Interviewer: What is the target, and where does the binder sit?

Designer: It is deoxyuridine 5'-triphosphate nucleotidohydrolase from Actinomycetota. The site is a patch of strands and adjoining loops, met by a 67-residue minibinder. All structures and binding changes here are computed predictions, not measurements.

Interviewer: The target sequence is: MPVDHADIPPHGENPTPAPEESSLRIRRQGPVPLPQRAHPDDAGLDLASAEEVVIPPGGRALVDTGLAVALPAGTVGLVCPRSGLAARHGITVLNGPGIVDAGYRGPVKVALHNTDLSESFALHVGDRIAQLVVVPFLAPRLDEVEDLDETVRAGAGFGSSGGFGAGRASTAADETTEG

The starting binder is: MLLVVKRRGDKWYIIYKNKDGEIKGLVTDDPDLAKFLVDNIADPEKYKDKFLAPISDEELYELYLKQ

The predicted pose of the binder on its target:
């Protein structure tokens, strides 16, 4: 094995720290099951409807999940659509992803949108309508500046055309003043 | 324009937008009326006399407008 020269150890050992709390406190206020992940490795917790609702073609409904949550500090809840509902029935989360702030203690509701042009969509209590994903987030202080610095990814290296026009071999100084 | 139908117990709450653009609601305990409106995407205003009552502003807020 050509030297891995693992004198430089892999540095994947310092991931962004997970939130210190690894539990989600939840209060159930409706006739719904506790949320579950369909598979243990899934990021999303299934959210069920606590309501009987029919959403006409093109319509929308704010649907109560029968749950309230206390997210860990430094995290946000994302209310995301379920792919099966989107693909098979054209049901999406209108404001997706919906934001649940860590301090919010009210009922978690899902704003569903029926994009189908002809078919109504019926929900029953217990039907899974969305998923909740909890993620850490940054909340940077704003530092207002007069100018932003340049970056290397911009097309600023694309030149002015002044360096080479149509075989004239002349370089227009104006077009080469780019910084 | 029919916006959403919600059932709570033996009552159906029909939420719709009238021709002035206002969001209104009507309540019925008649499942056949509710099914008719849904199946036909019918204008609830045309059938107002068949409903039990309008939905109050507070109920409408809780059923449809609440964030």
């Amino acid at each position: 094995m050509p030297v891995d020269h693992a004198d430089i150890p892999p540095h994947g050992e310092n991931p962004t720290p997970a939130p210190e709390e690894s539990s989600l406190r939840i209060r159930r206020q409706g006739p719904v099951p506790l949320p579950q992940r369909a598979h243990p490795d899934d990021a999303g917790l299934d959210l069920a409807s606590a309501e009987e609702v029919v959403i006409p073609p093109g319509g929308r409904a704010l649907v109560d999940t029968g749950l309230a949550v206390a997210l860990p500090a430094g995290t946000v809840g994302l209310v995301c659509p379920r792919s099966g509902l989107a693909a098979r029935h054209g049901i999406t989360v209108l404001n997706g992803p919906g934001i649940v702030d860590a301090g919010y203690r009210g009922p978690v509701k899902v704003a569903l949108h029926n994009t189908d042009l002809s078919e109504s969509f019926a929900l029953h209590v217990g039907d899974r309508i969305a998923q909740l994903v909890v993620v850490p987030f940054l909340a940077p202080r704003l530092d207002e500046v007069e100018d932003l610095d340049e970056t290397v990814r911009a097309g600023a290296g694309f030149g002015s055309s002044g360096g080479f026009g149509a075989g004239r071999a002349s370089t227009a100084a104006d077009e080469t003043t780019e910084g | 324009m029919l916006l959403v139908v919600k059932r709570r117990g033996d009552k159906w709450y029909i939420i719709y937008k009238n021709k002035d653009g206002e969001i209104k609601g009507l309540v019925t305990d008649d499942p056949d009326l509710a099914k008719f409106l849904v199946d036909n995407i019918a204008d609830p205003e045309k059938y107002k006399d068949k409903f039990l009552a309008p939905i109050s502003d507070e109920e409408l807020y809780e059923l449809y407008l609440k964030q």

How do they meet?

Designer: The binder's first strand pairs with a target strand, V5 and R7 making backbone hydrogen bonds to target V54 and E52. Binder L2, V4, V38 and I41 rest against target P56, A61, V54 and P57, respectively. Each step is compared with the parent sequence, the best design so far, and only improvements carry forward.

Interviewer: Binder R8 forms a salt bridge with target E51, and I41 leans on target P57. Sort R8->E + I41->T: stronger binder, weaker binder, or no change.

Designer: Weaker, as predicted, with no reliable bound arrangement. Glutamate may repel E51, and threonine may cover the proline poorly, but their effects can't be separated.

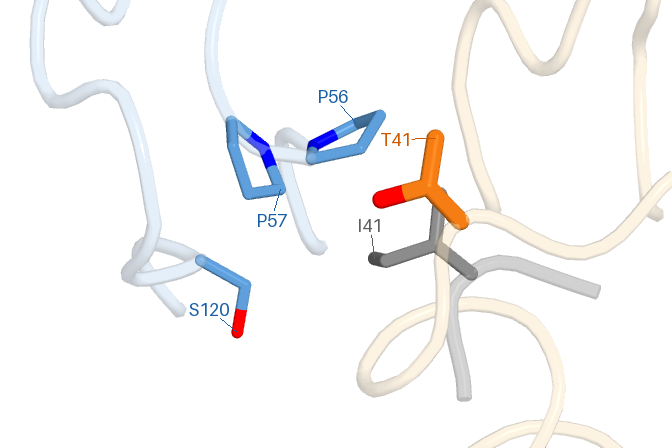
I41->T near target P56, P57 and S120, with the old side chain gray, the new one orange and target residues blue. Only one of the repeated predictions is pictured each time, with dashes for its possible hydrogen bonds; some don't hold up in repeat predictions, and the text doesn't count them.

Interviewer: Tell me whether R8->K, at that same salt bridge, affects binding.

Designer: It doesn't appear to in the model. Lysine only grazes target E51, so a firm bridge here may be dispensable.

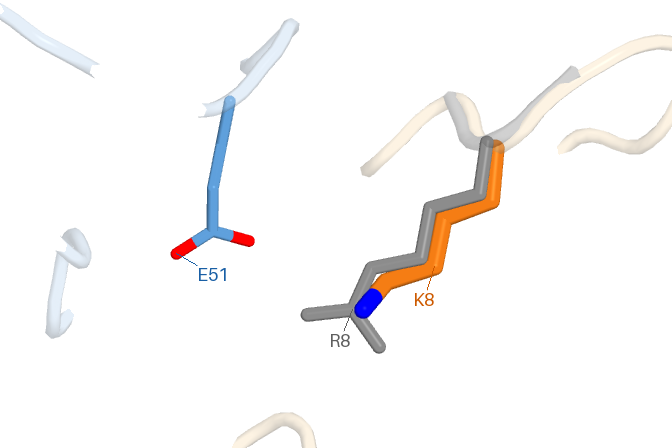
R8->K beside target E51.

Interviewer: Binder K50, in the second helix, has no steady target contact. Is the binder improved by K50->Q?

Designer: It appears not; predicted binding worsens. The binder's placement becomes uncertain, which the contacts don't explain.

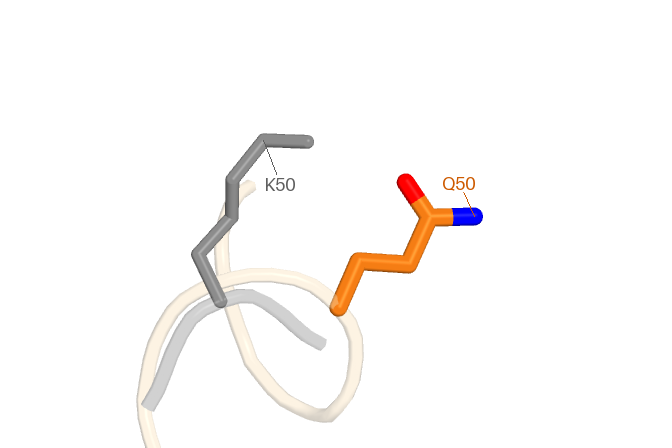
K50->Q, with no target residue close enough to draw.

Interviewer: Binder K6 lies against target E51 and V53, forms a salt bridge with E51, and hydrogen-bonds to the target's L62 backbone. Is K6->Q stronger, weaker or unchanged?

Designer: Weaker, by prediction, with no dependable pose. Neutral, shorter glutamine probably can't reproduce lysine's combination of contacts.

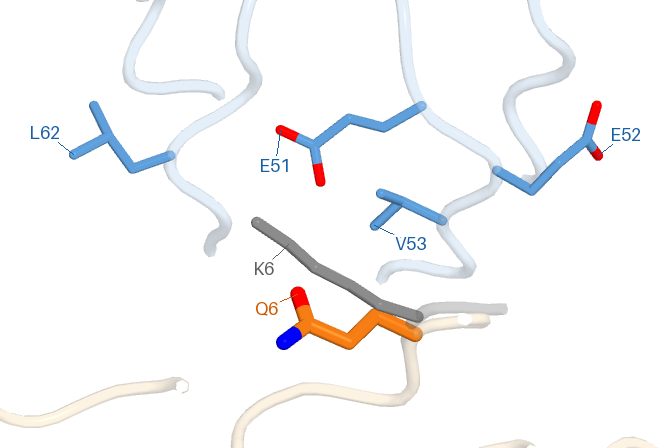
K6->Q near target E51, E52, V53 and L62.

Interviewer: Does K6->A, replacing that same lysine, affect binding?

Designer: It seems to: modelled binding weakens. Again no clear placement emerges, perhaps because a methyl group can't span target E51 and V53.

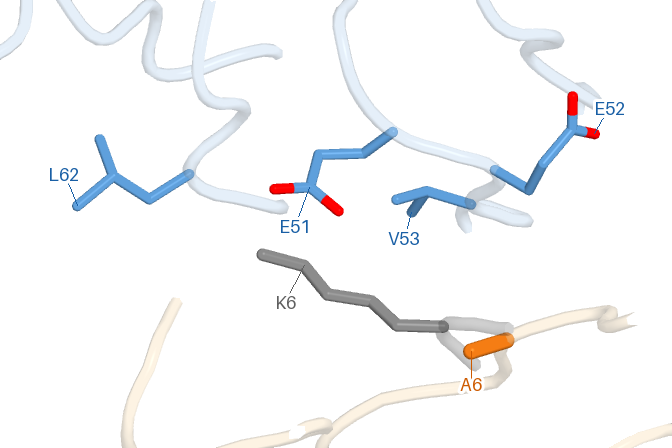
K6->A near target E51, E52, V53 and L62.

Interviewer: Binder L63, in the third helix, makes no lasting target contact. Is L63->E an improvement?

Designer: It appears so, with a large predicted gain, and it joins the parent sequence. E63 makes no lasting contact either. Elsewhere, binder M1 now meets target G58, L3 forms a backbone hydrogen bond with target R60, and binder K17 approaches that like-charged arginine. Longer strand pairing may help, though how E63 would cause it is unclear.

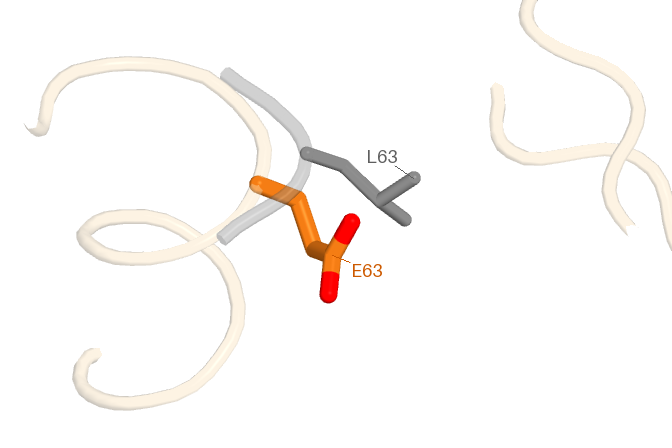
L63->E, with no target residue close enough to draw.

Interviewer: Binder K6 bridges to target E51, while K17, on the second strand, sits near target R60. How would you sort K6->Q + K17->L?

Designer: A far weaker binder in the prediction, without a trustworthy pose. Glutamine already hurt alone, so it may outweigh any relief of repulsion; leucine's own effect is unknown.

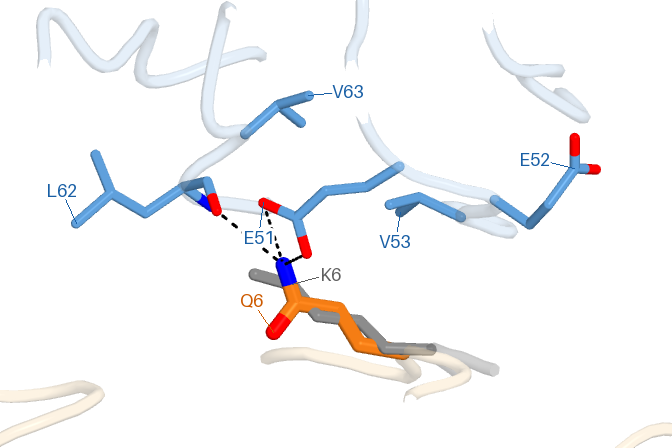
K6->Q near target E51, E52, V53, L62 and V63.

Interviewer: Tell me whether K6->I matters, given lysine's contacts with target E51, V53 and L62.

Designer: It seems to: predicted binding weakens greatly. Isoleucine touches V53, as binder V4 now does, but the E51 and L62 contacts vanish. This branched side chain probably lacks the reach.

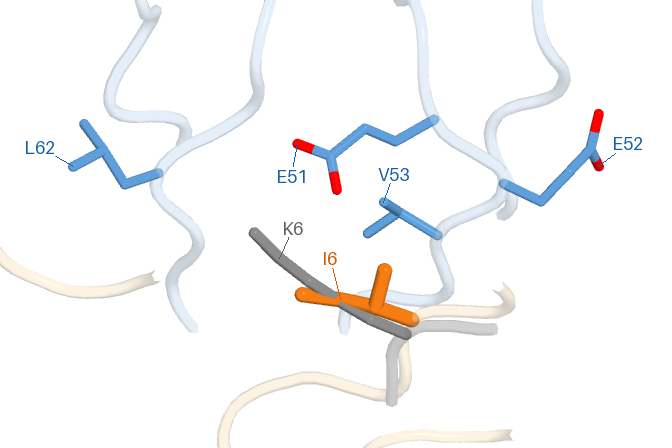
K6->I near target E51, E52, V53 and L62.

Interviewer: Binder V4, in the first strand, rests on target A61. Is the binder improved by V4->S?

Designer: It appears so in the model, and S4 is kept. Serine still touches A61. A smaller, polar side chain may fit more comfortably, but the contacts don't establish why.

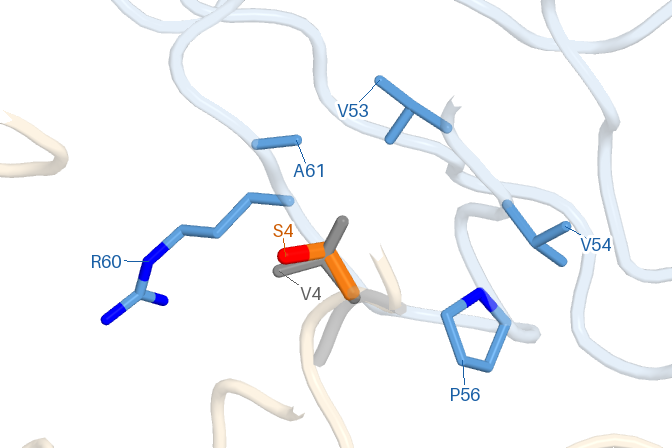
V4->S among target V53, V54, P56, R60 and A61.

Interviewer: Binder L3 lies against target R60 and pairs with its backbone. Is L3->V stronger, weaker or unchanged?

Designer: Weaker, by prediction. The R60 contacts survive, but binder M1 leaves target G58. Shorter valine may shift the start of the strand.

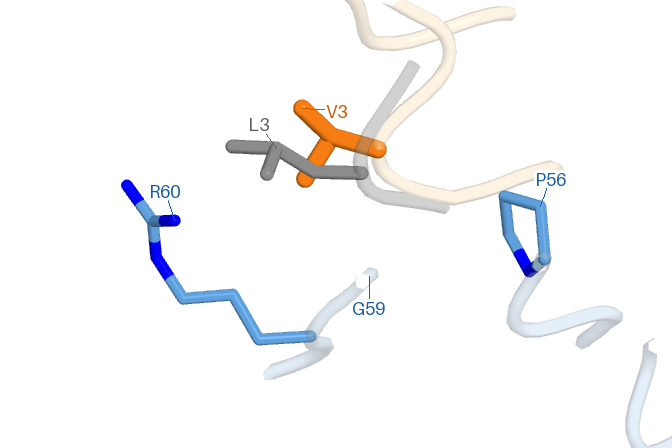
L3->V near target P56, G59 and R60.

Interviewer: Binder K66, in the tail loop, brushes target L62 and K109. Does K66->D affect binding?

Designer: It seems to: computed binding weakens. Aspartate holds no steady contact despite K109's opposite charge, possibly because it is too short.

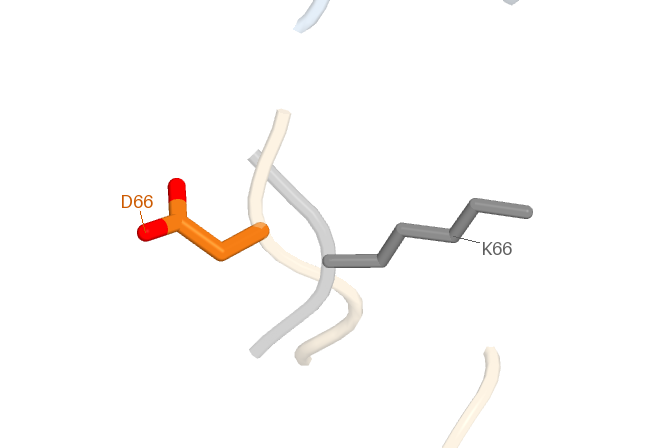
K66->D, with no target residue close enough to draw.

Interviewer: Binder L65, in the third helix, grazes target L62. Does L65->Y improve things?

Designer: It appears not; predicted binding worsens. Tyrosine still just grazes L62, and binder K66 gains a backbone hydrogen bond to target K109. These contacts don't account for the decline.

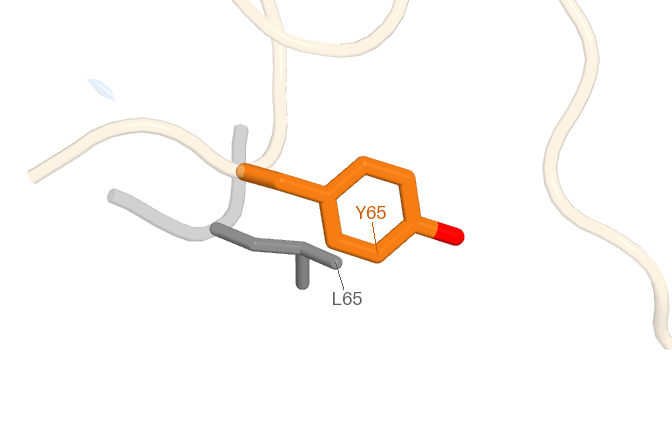
L65->Y, with no target residue close enough to draw.

Interviewer: Binder K6 still contacts target E51, V53 and L62, and the backbone of binder E62, in the third helix, hydrogen-bonds to target K109. Sort K6->W + E62->A.

Designer: A stronger binder, the model predicts, and both changes carry forward. Tryptophan gives up lysine's polar bonds but spreads across target E51, V53, A61 and V63, while binder S4 loses A61. Binder A62 only brushes K109, which now bonds to the K66 backbone. The broad ring plausibly buries more nonpolar surface, though this step isolates neither change.

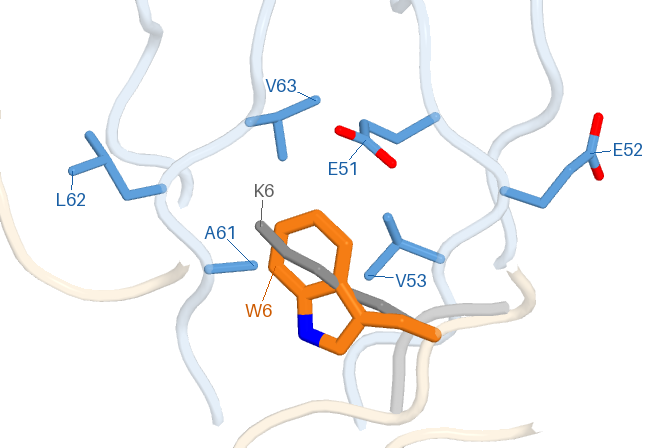
K6->W among target E51, E52, V53, A61, L62 and V63.

Interviewer: The binder's terminal Q67 rests on target L62. Tell me whether Q67->N affects binding.

Designer: It doesn't appear to in the prediction, so Q67 stays. The shorter amide keeps that contact, suggesting either length serves.

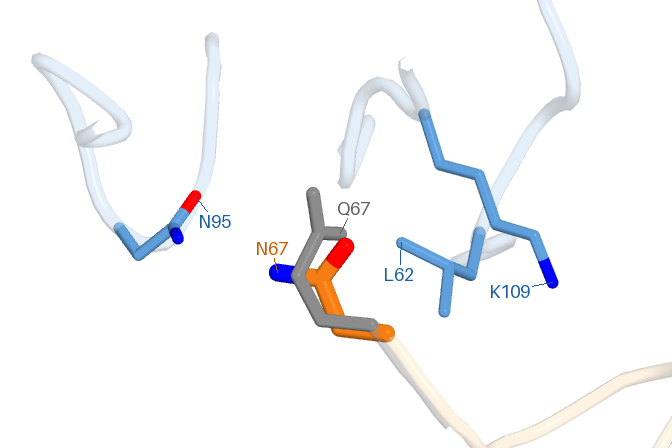
Q67->N near target L62, N95 and K109.

Interviewer: Binder W6 covers target E51, V53, A61 and V63, while D20, in a binder loop, has no steady contact. Is the binder improved by W6->K + D20->N?

Designer: It appears not; modelled binding worsens. Lysine recovers its earlier contacts and binder S4 regains A61, while N20 stays unengaged. This suggests the ring's coverage outweighs lysine's polar bonds, although N20 could contribute.

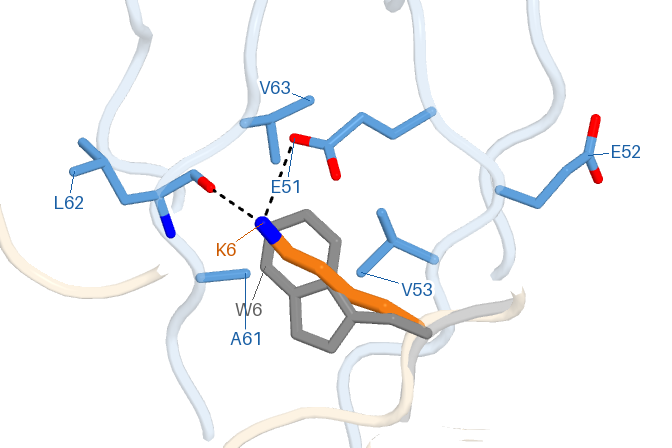
W6->K among target E51, E52, V53, A61, L62 and V63.

Interviewer: With binder W6 on that patch and I41 against target P57, is W6->Y + I41->V stronger, weaker or unchanged?

Designer: About unchanged in predicted binding, so the parent sequence stands. Tyrosine lies on target E51 and V53 and hydrogen-bonds to the L62 backbone, while valine only skims target P56 and P57. Binder S4 touches target A61 and bonds to the R60 backbone, Q67 bonds to target N95, and K66 loses its bond to target K109. Gains and losses may cancel.

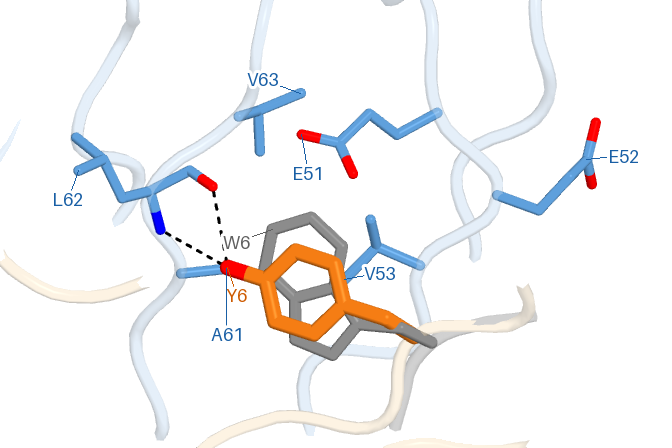
W6->Y among target E51, E52, V53, A61, L62 and V63.

Interviewer: Which design is best overall?

Designer: The one carrying V4->S + K6->W + E62->A + L63->E. It is predicted to bind far better than the start, with a confidently modelled interface.

Its sequence is: MLLSVWRRGDKWYIIYKNKDGEIKGLVTDDPDLAKFLVDNIADPEKYKDKFLAPISDEELYAEYLKQ

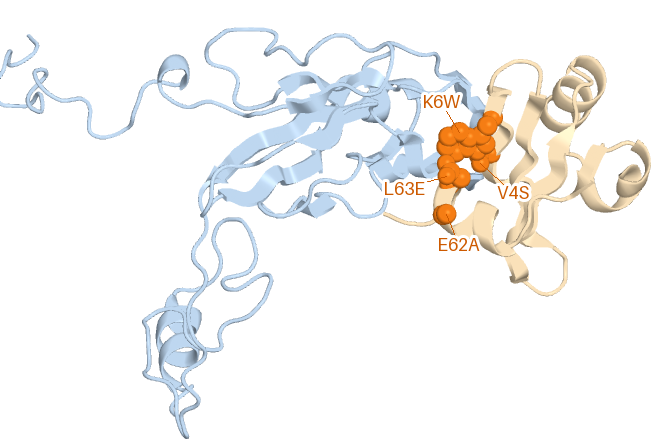
The whole final complex, target pale blue and binder pale orange, with side chains that differ from the start as orange spheres.

Interviewer: What does this target want from a binder?

Designer: The predictions favor a strand whose backbone pairs with target R60, V54 and E52 through binder positions 3, 5 and 7. Position 6 needs a side chain that reaches both target E51 and V53. Lysine and tyrosine do, and tryptophan, in the best design, also covers A61 and V63. Leucine is favored over valine at position 3, and serine over valine at 4.

Around that core, nonpolar binder M1, L2, V38 and I41 meet target G58, P56, V54 and P57. Arginine or lysine suits position 8, near target E51, and the binder's tail reaches target L62 and K109. Glutamate is favored at binder position 63 despite making no steady contact.

The predictions argue against glutamine, alanine or isoleucine at binder position 6, glutamine at 50, tyrosine at 65, aspartate at 66, and glutamate at 8 combined with threonine at 41.